Designing a nanobody against flagellar FliJ

The target is the flagellar protein FliJ from Planctomycetota, or possibly one domain of it, and the binder is a 125-residue nanobody. All structures and binding outcomes here come from computational prediction, and none has been tested in an experiment.

Target sequence: MSVLSPWLATLQHVREYRRDAALRSLAQSIQAATKIRDTADEVATTLSGLGKAQKASDHVRRLDTERLRQVCLERDRLQSILTDLRRQLIAAEKLVRQTQETAAAKHVEAEVLRRLQDRLDSTIRQAQRRQEEQTPAETFASLCNGRHPG

Starting nanobody: QVQLQESGGGLVQAGGSLRLSCAASGHTFRIKAVGWFRQAPGKEREFVGAINTKDGSTSYADSVKDRFTISRDNAKNTVYLEMNNLKPEDTAVYYCAARNFNPVDVSNQGYYVYWGQGTQVTVSS

Predicted structure:
């Protein structure tokens, strides 16, 4: 075990922690964007339904000006809300792209370190095998000879 | 197409309790959230709390958290605001409001489509 192995294990844990934190931020940003998108779609569907009801009402009933006023007020409020939600969605989707880029970068950082760790471990094992090959004759002679130096 | 009517307001002494009701009529199946707002004299209307009508989840303004509770009775199409430990600063006209979409930013009064006419709550010291 090399003097670098505990240090590299610590650094690997830090990079994995940062990668995992970036993945959580990405998940949160996707969840936020999805909520806004679903809400905007719901409002847009409600607006479409009001438009169809208004056209049918115009052809069948022409005298209820108070109902028409309330429908127009509802439509105007929903349109204003939809416009605001679509603006918020643009900002939320930008954040998803930013958190995607951060998560990808943190994944690469952890992967590069893992590969370096593997290369160092392989080098250490090679050095250990060469050291063991240099000592087999001494070990064998010790077992067979049982001699007392001296 | 959705009408809201508040009731239950009145005069109460500090430390007392009141329960407000918000009765909905018309196309009530479209309501996805109900919010309570209040407006004290000379102040802007502020958020009190809201309830998601599907799963019953609630949220509250920090100033009323732990004192106010919102509940619902879907069979009666009614949402309640239980106000406990009332203080003089709770004096206001209380409005219920409803919207037909969920759940983004329930505290934003601009996202509520239907409004009641309000009920007065007065808390004397």
């Amino acid at each position: 075990m090399s003097v670098l192995s505990p240090w590299l294990a610590t650094l690997q844990h830090v990079r994995e922690y940062r990668r995992d934190a970036a993945l959580r931020s990405l998940a949160q940003s996707i969840q936020a964007a999805t909520k806004i998108r679903d809400t905007a779609d719901e409002v847009a569907t409600t607006l479409s339904g009001l438009g169809k009801a208004q056209k049918a009402s115009d052809h069948v009933r022409r005298l209820d000006t108070e109902r028409l006023r309330q429908v127009c007020l509802e439509r105007d409020r929903l349109q204003s809300i939809l416009t605001d939600l679509r603006r918020q969605l643009i900002a939320a989707e930008k954040l998803v792209r930013q958190t995607q880029e951060t998560a990808a970068a943190k994944h690469v950082e952890a992967e590069v370190l893992r590969r370096l760790q593997d290369r160092l471990d392989s080098t250490i094992r090679q050095a250990q095998r060469r050291q063991e090959e240099q000592t087999p004759a001494e070990t064998f002679a010790s077992l067979c000879n049982g001699r007392h130096p001296g | 197409q959705v009408q809201l009517q508040e009731s239950g307001g009145g005069l109460v002494q500090a430390g007392g309790s009141l329960r407000l009701s918000c009765a909905a009529s018309g196309h009530t199946f479209r309501i996805k959230a109900v919010g309570w707002f209040r407006q004290a004299p000379g102040k802007e209307r502020e958020f009190v709390g809201a309830i998601n009508t599907k799963d019953g989840s609630t949220s509250y303004a920090d100033s009323v958290k732990d004192r106010f509770t919102i509940s619902r009775d879907n069979a009666k199409n009614t949402v309640y605001l239980e106000m406990n430990n009332l203080k003089p600063e709770d004096t206001a006209v209380y409005y219920c409001a409803a919207r037909n979409f969920n759940p983004v930013d329930v505290s934003n009064q601009g996202y509520y489509v239907y409004w009641g006419q309000g009920t007065q709550v007065t808390v004397s010291s």

Residues are numbered sequentially along each chain, without an antibody numbering scheme. The starting design sits against a helical face of FliJ, mainly through its CDR3 loop. The nanobody's Phe101 packs among the target's Thr39, Glu42, Val43, Leu78 and Ile81. Beside it, Asn102 makes a backbone hydrogen bond to the target's Thr39, and Val104 rests on Lys35 and Thr39.

Further along the loop, Tyr111 lies on the target's Ile81, Asp84 and Leu85 and hydrogen bonds to Asp84 and Gln88. Val113 touches the target's Glu74, Arg77 and Leu78, while Tyr114 packs against and hydrogen bonds to Glu74. From CDR1, Lys32 forms a salt bridge with the target's Glu42. Every mutation below is in the nanobody, and each round is compared with the current lead, initially this design.

Round 1. Asn100→Pro, in CDR3, is predicted to be strongly beneficial. The asparagine only grazes the target's Glu42, Thr46, Glu74 and Leu78, whereas proline packs against Thr46 and Leu78. The nanobody's Val104 also gains contact with the target's Leu85. A compact nonpolar ring probably suits this spot better than an amide, and it may steady the loop by restricting the backbone. This variant becomes the current lead.

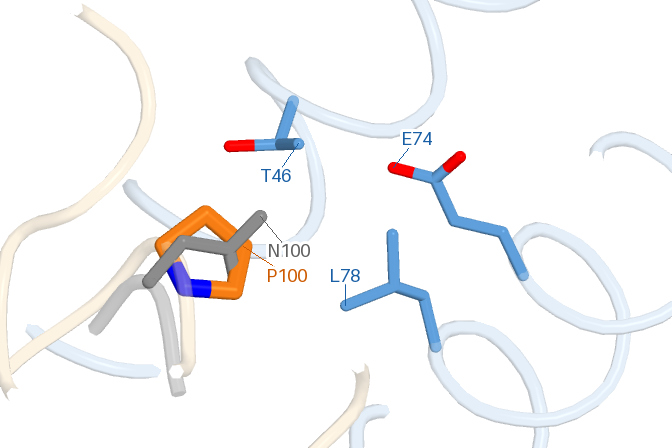
Asn100→Pro beside the target's Thr46, Glu74 and Leu78, with the old side chain in gray, the new one in orange and target residues in blue. In every panel, a dashed line is a polar contact in that particular model; the discussion ignores those that don't recur across predictions.

Round 2. The calculation disfavors Val104→Ile. In the current lead, this CDR3 valine packs against the target's Lys35, Ile36, Thr39 and Leu85. Isoleucine loses Leu85, although the nanobody's Val113 picks up the target's Arg77. The extra carbon may sit awkwardly in this version of the loop, and valine stays.

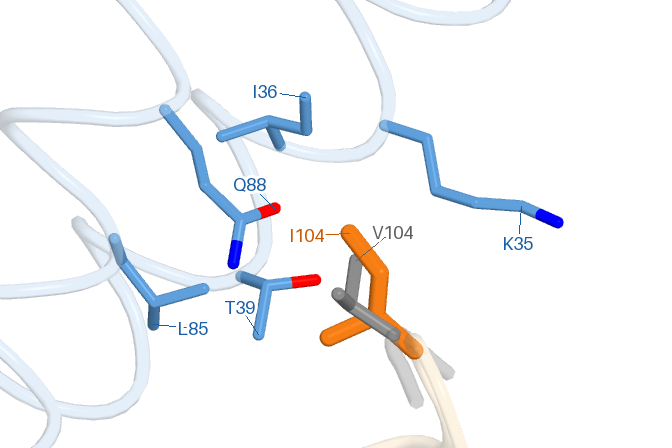
Val104→Ile with the target's Lys35, Ile36, Thr39, Leu85 and Gln88.

Round 3. Val104→Ala with Gly110→Ala, both in CDR3, is predicted to be strongly deleterious. Ala104 reaches only the target's Thr39, giving up Lys35, Ile36 and Leu85. Position 110 goes from brushing the target's Arg77 and Ile81 to brushing Ile81 alone. Lost hydrophobic packing is a plausible cause, though replacing glycine could also strain the loop. Neither mutation is kept.

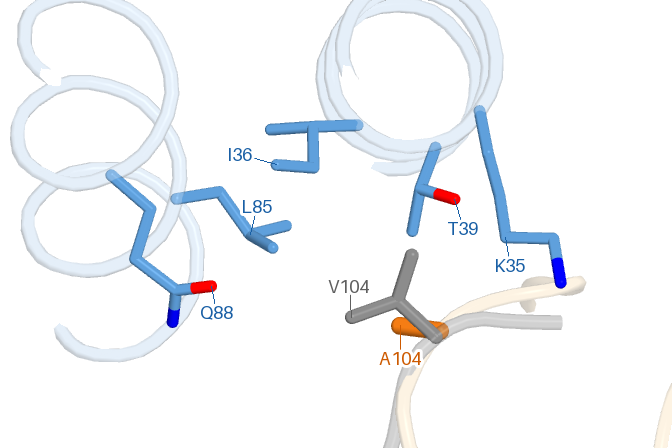
Val104→Ala with the target's Lys35, Ile36, Thr39, Leu85 and Gln88.

Round 4. Phe101→His with Asn102→Gln is strongly disfavored by the calculation. In the current lead, Phe101 packs against the target's Thr39, Glu42, Val43 and Ile81, and the Asn102 backbone hydrogen bonds to Thr39 and Glu42. The variant cannot be placed reliably on the target. A smaller, more polar ring may suit that largely nonpolar patch poorly, but the glutamine could share the blame. Both are dropped.

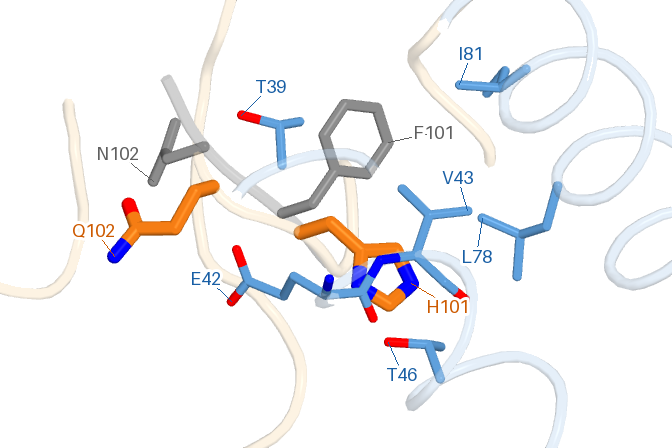
Phe101→His and Asn102→Gln, laid onto the earlier design's pose, near the target's Thr39, Glu42, Val43 and Ile81.

Round 5. Pro100→Arg is predicted to be strongly deleterious. Proline's packing on the target's Thr46 and Leu78 gives way to a model with no dependable binding position. A long, charged side chain presumably fits badly where the small ring sits, and the backbone loses its constraint. Proline remains.

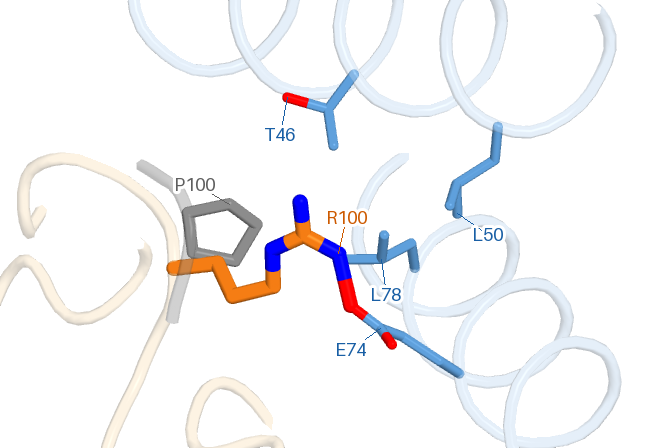
Pro100→Arg with the target's Thr46, Leu50, Glu74 and Leu78.

Round 6. The calculation strongly disfavors Tyr112→Arg, in CDR3. The tyrosine hydrogen bonds to the target's Arg77 through its backbone, which arginine could in principle also do, yet the variant's placement becomes uncertain. That contact alone does not explain the result. The aromatic ring may support the loop's shape, and it is retained.

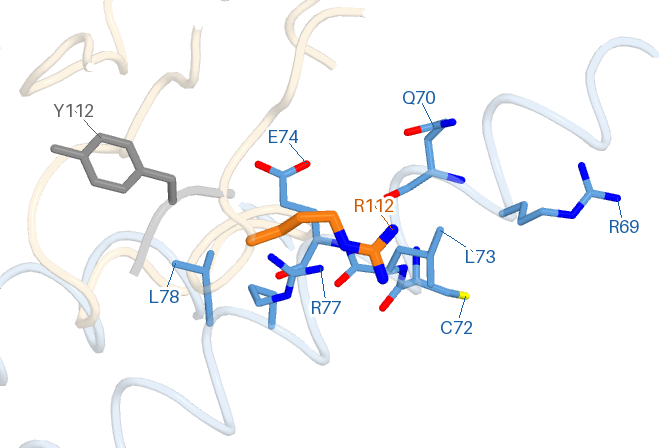
Tyr112→Arg, laid onto the earlier design's pose, near the target's Leu73, Glu74, Arg77 and Leu78.

Round 7. Together, Pro100→Gln, Asn102→Met and Val113→Gln are predicted to be strongly deleterious. In the current lead, these positions supply packing on the target's Thr46 and Leu78, backbone hydrogen bonds to Thr39 and Glu42, and packing on Glu74 and Leu78, respectively. No convincing complex emerges for the variant. Surrounding Leu78 with polar glutamines may be costly, though no single mutation is isolated. The lead is unchanged.

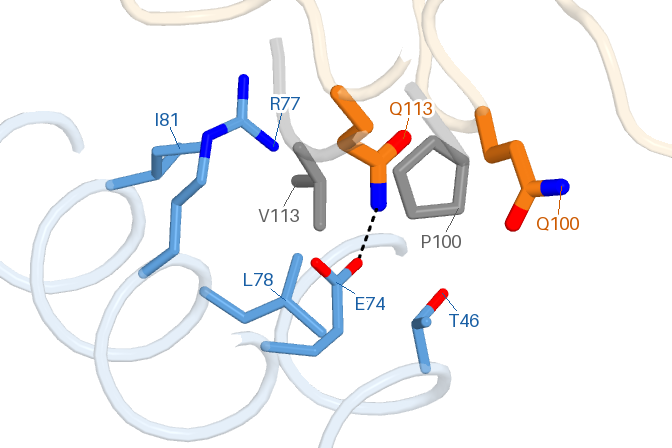
Val113→Gln and Pro100→Gln with the target's Thr46, Glu74, Arg77, Leu78 and Ile81.

Round 8. Pro100→Phe, Val104→Pro and Gly110→Pro are strongly disfavored as a set. The model finds no trustworthy arrangement to replace the packing of Pro100 on the target's Thr46 and Leu78, or of Val104 around Ile36 and Leu85. Gly110 has only faint contacts to lose. Phenylalanine may be too bulky, and the new prolines may force unsuitable backbone angles. All three are discarded.

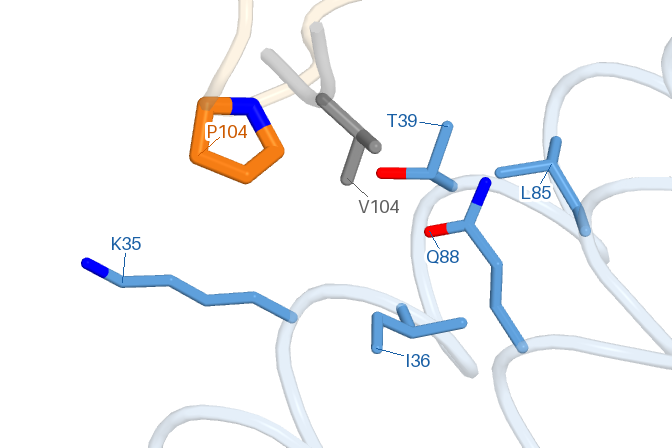
Val104→Pro with the target's Lys35, Ile36, Thr39, Leu85 and Gln88.

Round 9. Asn102→Ser with Pro103→Gly, both in CDR3, is predicted to be beneficial. Serine keeps the backbone hydrogen bond to the target's Glu42 and adds a side-chain bond to it, as a short hydroxyl group readily can with a carboxylate. The backbone bond to the target's Thr39 passes from position 102 to Val104, which loses touch with Leu85. Gly103, like the proline, only skims Thr39, but its flexibility may allow this rearrangement. The pair shares the credit and enters the current lead.

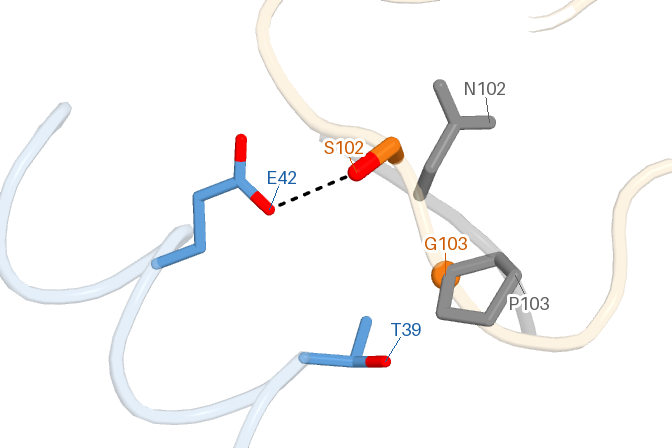
Asn102→Ser and Pro103→Gly with the target's Thr39 and Glu42.

Round 10. Phe29→Tyr with Val104→Ile is predicted to be neutral. Position 29, in CDR1, has no lasting target contact with either ring. Ile104 keeps valine's packing and its backbone bond to the target's Thr39, and now also reaches Leu85. The added contact brings no clear gain, so the lead stands.

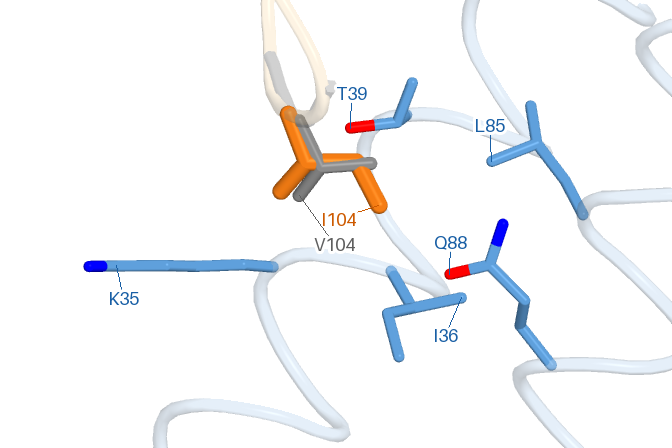
Val104→Ile near the target's Lys35, Ile36, Thr39, Leu85 and Gln88.

Round 11. The calculation disfavors the combination of Arg30→Lys, Ser102→Arg and Gly110→Trp. In CDR1, lysine fails to maintain the salt bridge that Arg30 makes with the target's Glu74. Arg102 gives up serine's bonds to the target's Glu42 and merely grazes Thr45 and Thr46. Trp110 finds new contacts, packing on the target's Arg67 and Gln70 with a backbone bond to Arg67. Meanwhile, the nanobody's Val104 loses Thr39, and its Asp105 loses a hydrogen bond to the target's Gln88. The binder appears to shift, sacrificing more than it gains, and the variant is set aside.

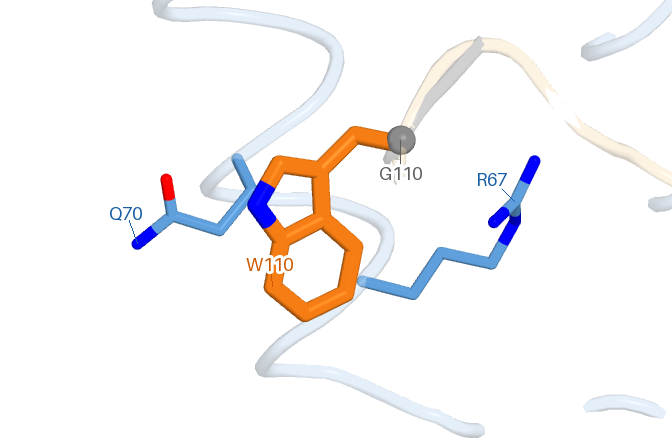
Gly110→Trp with the target's Arg67 and Gln70, the old binder laid onto the new pose.

Round 12. Phe101→Leu with Tyr114→Glu, both in CDR3, is predicted to be strongly deleterious. Leucine still packs against the target's Thr39, Val43 and Ile81 but misses Glu42 and Leu78. Glu114 loses tyrosine's packing and hydrogen bond with the target's Glu74, whose like charge may repel it. The loop also loosens elsewhere: Pro100 leaves the target's Thr46, Ser102 loses its side-chain bond to Glu42, and Val104 loses its backbone bond to Thr39. Either mutation could be responsible, and both aromatic residues stay.

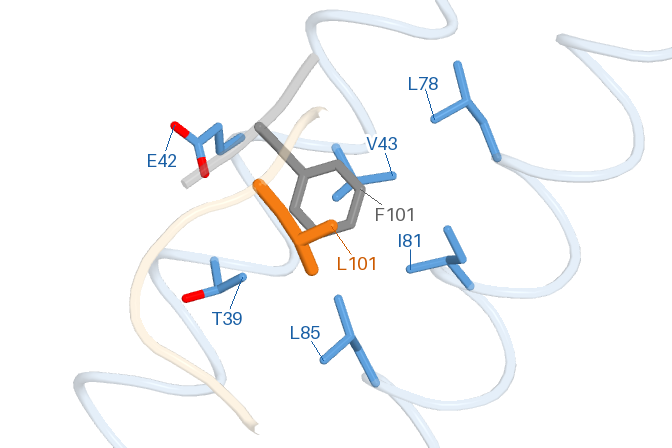
Phe101→Leu with the target's Thr39, Glu42, Val43, Leu78, Ile81 and Leu85.

Round 13. Asp55→Ser with Val104→Ile comes out as neutral in the prediction. Neither residue at position 55, in CDR2, engages the target consistently. Ile104 again adds the target's Leu85 to valine's contacts without a clear advantage. Neither mutation is carried forward.

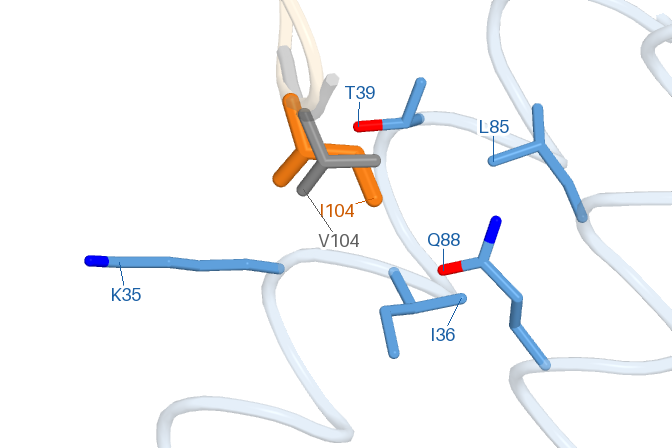
Val104→Ile beside the target's Lys35, Ile36, Thr39, Leu85 and Gln88.

Round 14. Asp105→Thr with Tyr112→Asp, both in CDR3, is strongly disfavored by the calculation. In the current lead, Asp105 hydrogen bonds to the target's Gln88, while Tyr112 only lightly touches Arg77. The variant has no well-defined position on FliJ. Charged replacements of both signs at 112 have now accompanied this outcome, which fits a structural role for the ring, although Thr105 may contribute here. The lead is retained.

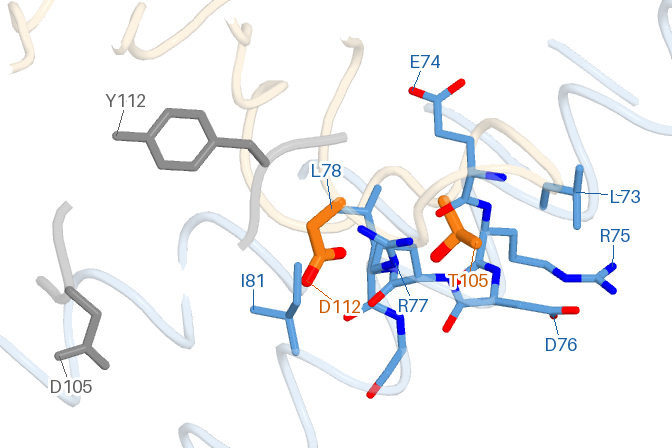
Asp105→Thr and Tyr112→Asp, laid onto the earlier design's pose, with target residues including Leu73, Glu74, Arg77 and Ile81.

Round 15. Val104→Ile, on its own, is predicted to be neutral. Isoleucine preserves the contacts with the target's Lys35, Ile36 and Thr39 and extends to Leu85. The same mutation is disfavored in round 2, so the intervening changes at 102 and 103 seem to have made the loop more accommodating. Valine stays for lack of a gain.

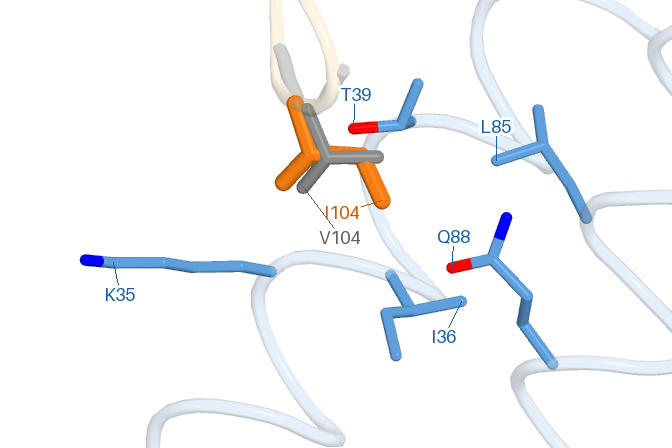
Val104→Ile shown with the target's Lys35, Ile36, Thr39, Leu85 and Gln88.

Round 16. The CDR3 mutations Gly103→Arg, Gly110→Glu and Tyr111→Thr are together predicted to be strongly deleterious. The glycines make only glancing contacts, but Tyr111 packs on the target's Ile81 and Leu85 and hydrogen bonds to Asp84 and Gln88. The variant cannot be positioned with confidence. Threonine is probably too short to do both jobs, and replacing the glycines may also distort the loop. None is adopted.

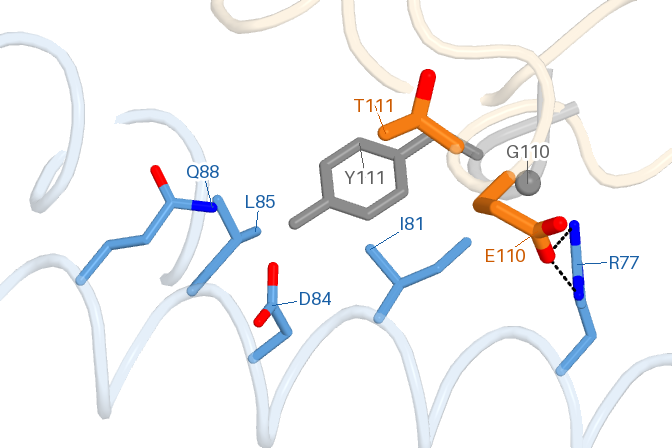
Tyr111→Thr and Gly110→Glu with the target's Arg77, Ile81, Asp84, Leu85 and Gln88.

Round 17. The calculation favors Lys54→Arg, Val104→Ile and Asp105→Gly together. Position 54, in CDR2, makes no persistent target contact before or after. Ile104 adds packing on the target's Leu85, while Gly105 gives up the hydrogen bond to Gln88. Since isoleucine alone is predicted to be neutral, the gain presumably involves one or both of the other mutations, but the contacts do not show how. All three enter the current lead.

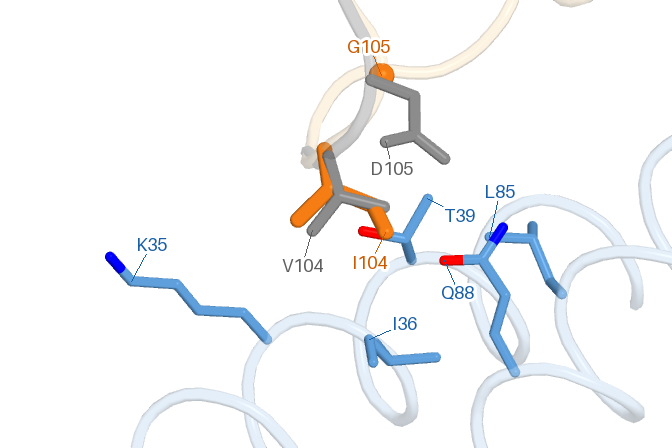
Val104→Ile and Asp105→Gly with the target's Lys35, Ile36, Thr39, Leu85 and Gln88.

The best design overall is the one from round 17, carrying Lys54→Arg, Asn100→Pro, Asn102→Ser, Pro103→Gly, Val104→Ile and Asp105→Gly. The calculation strongly favors it over the start, although its predicted interface is only moderately confident.

Final nanobody: QVQLQESGGGLVQAGGSLRLSCAASGHTFRIKAVGWFRQAPGKEREFVGAINTRDGSTSYADSVKDRFTISRDNAKNTVYLEMNNLKPEDTAVYYCAARPFSGIGVSNQGYYVYWGQGTQVTVSS

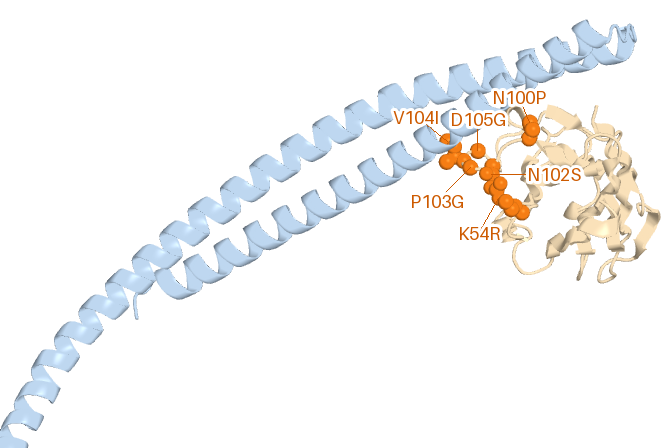
The whole final complex, with the target in pale blue, the binder in pale orange and the side chains that differ from the start as orange spheres.

Against this face of FliJ, the predictions favor a CDR3 that lays nonpolar side chains along the helices and secures them with hydrogen bonds. The best-supported choice is proline at 100, against the target's Thr46 and Leu78. Next to it, the favored designs have phenylalanine at 101, reaching from the target's Thr39 and Val43 to Leu78 and Ile81, then serine at 102 to bond with Glu42 and a flexible glycine at 103. Position 104 suits a branched hydrophobic residue near the target's Ile36 and Thr39, with valine or isoleucine acceptable depending on the surrounding loop.

The rest of the modelled interface rests largely on the nanobody's Tyr111, which spans the target's Ile81, Asp84, Leu85 and Gln88, and on Val113, Tyr114 and Arg30 around the target's Glu74. The predictions also favor keeping Tyr112 despite its modest contact, whereas the hydrogen bond from Asp105 appears dispensable.

The clearest things to avoid are arginine at 100 or 112, each strongly disfavored on its own. Shrinking 101, 104 or 111, putting polar residues at 113 or an acid at 114, lengthening 102 and replacing Gly110 are also disfavored, though only in combinations that leave each one's share uncertain.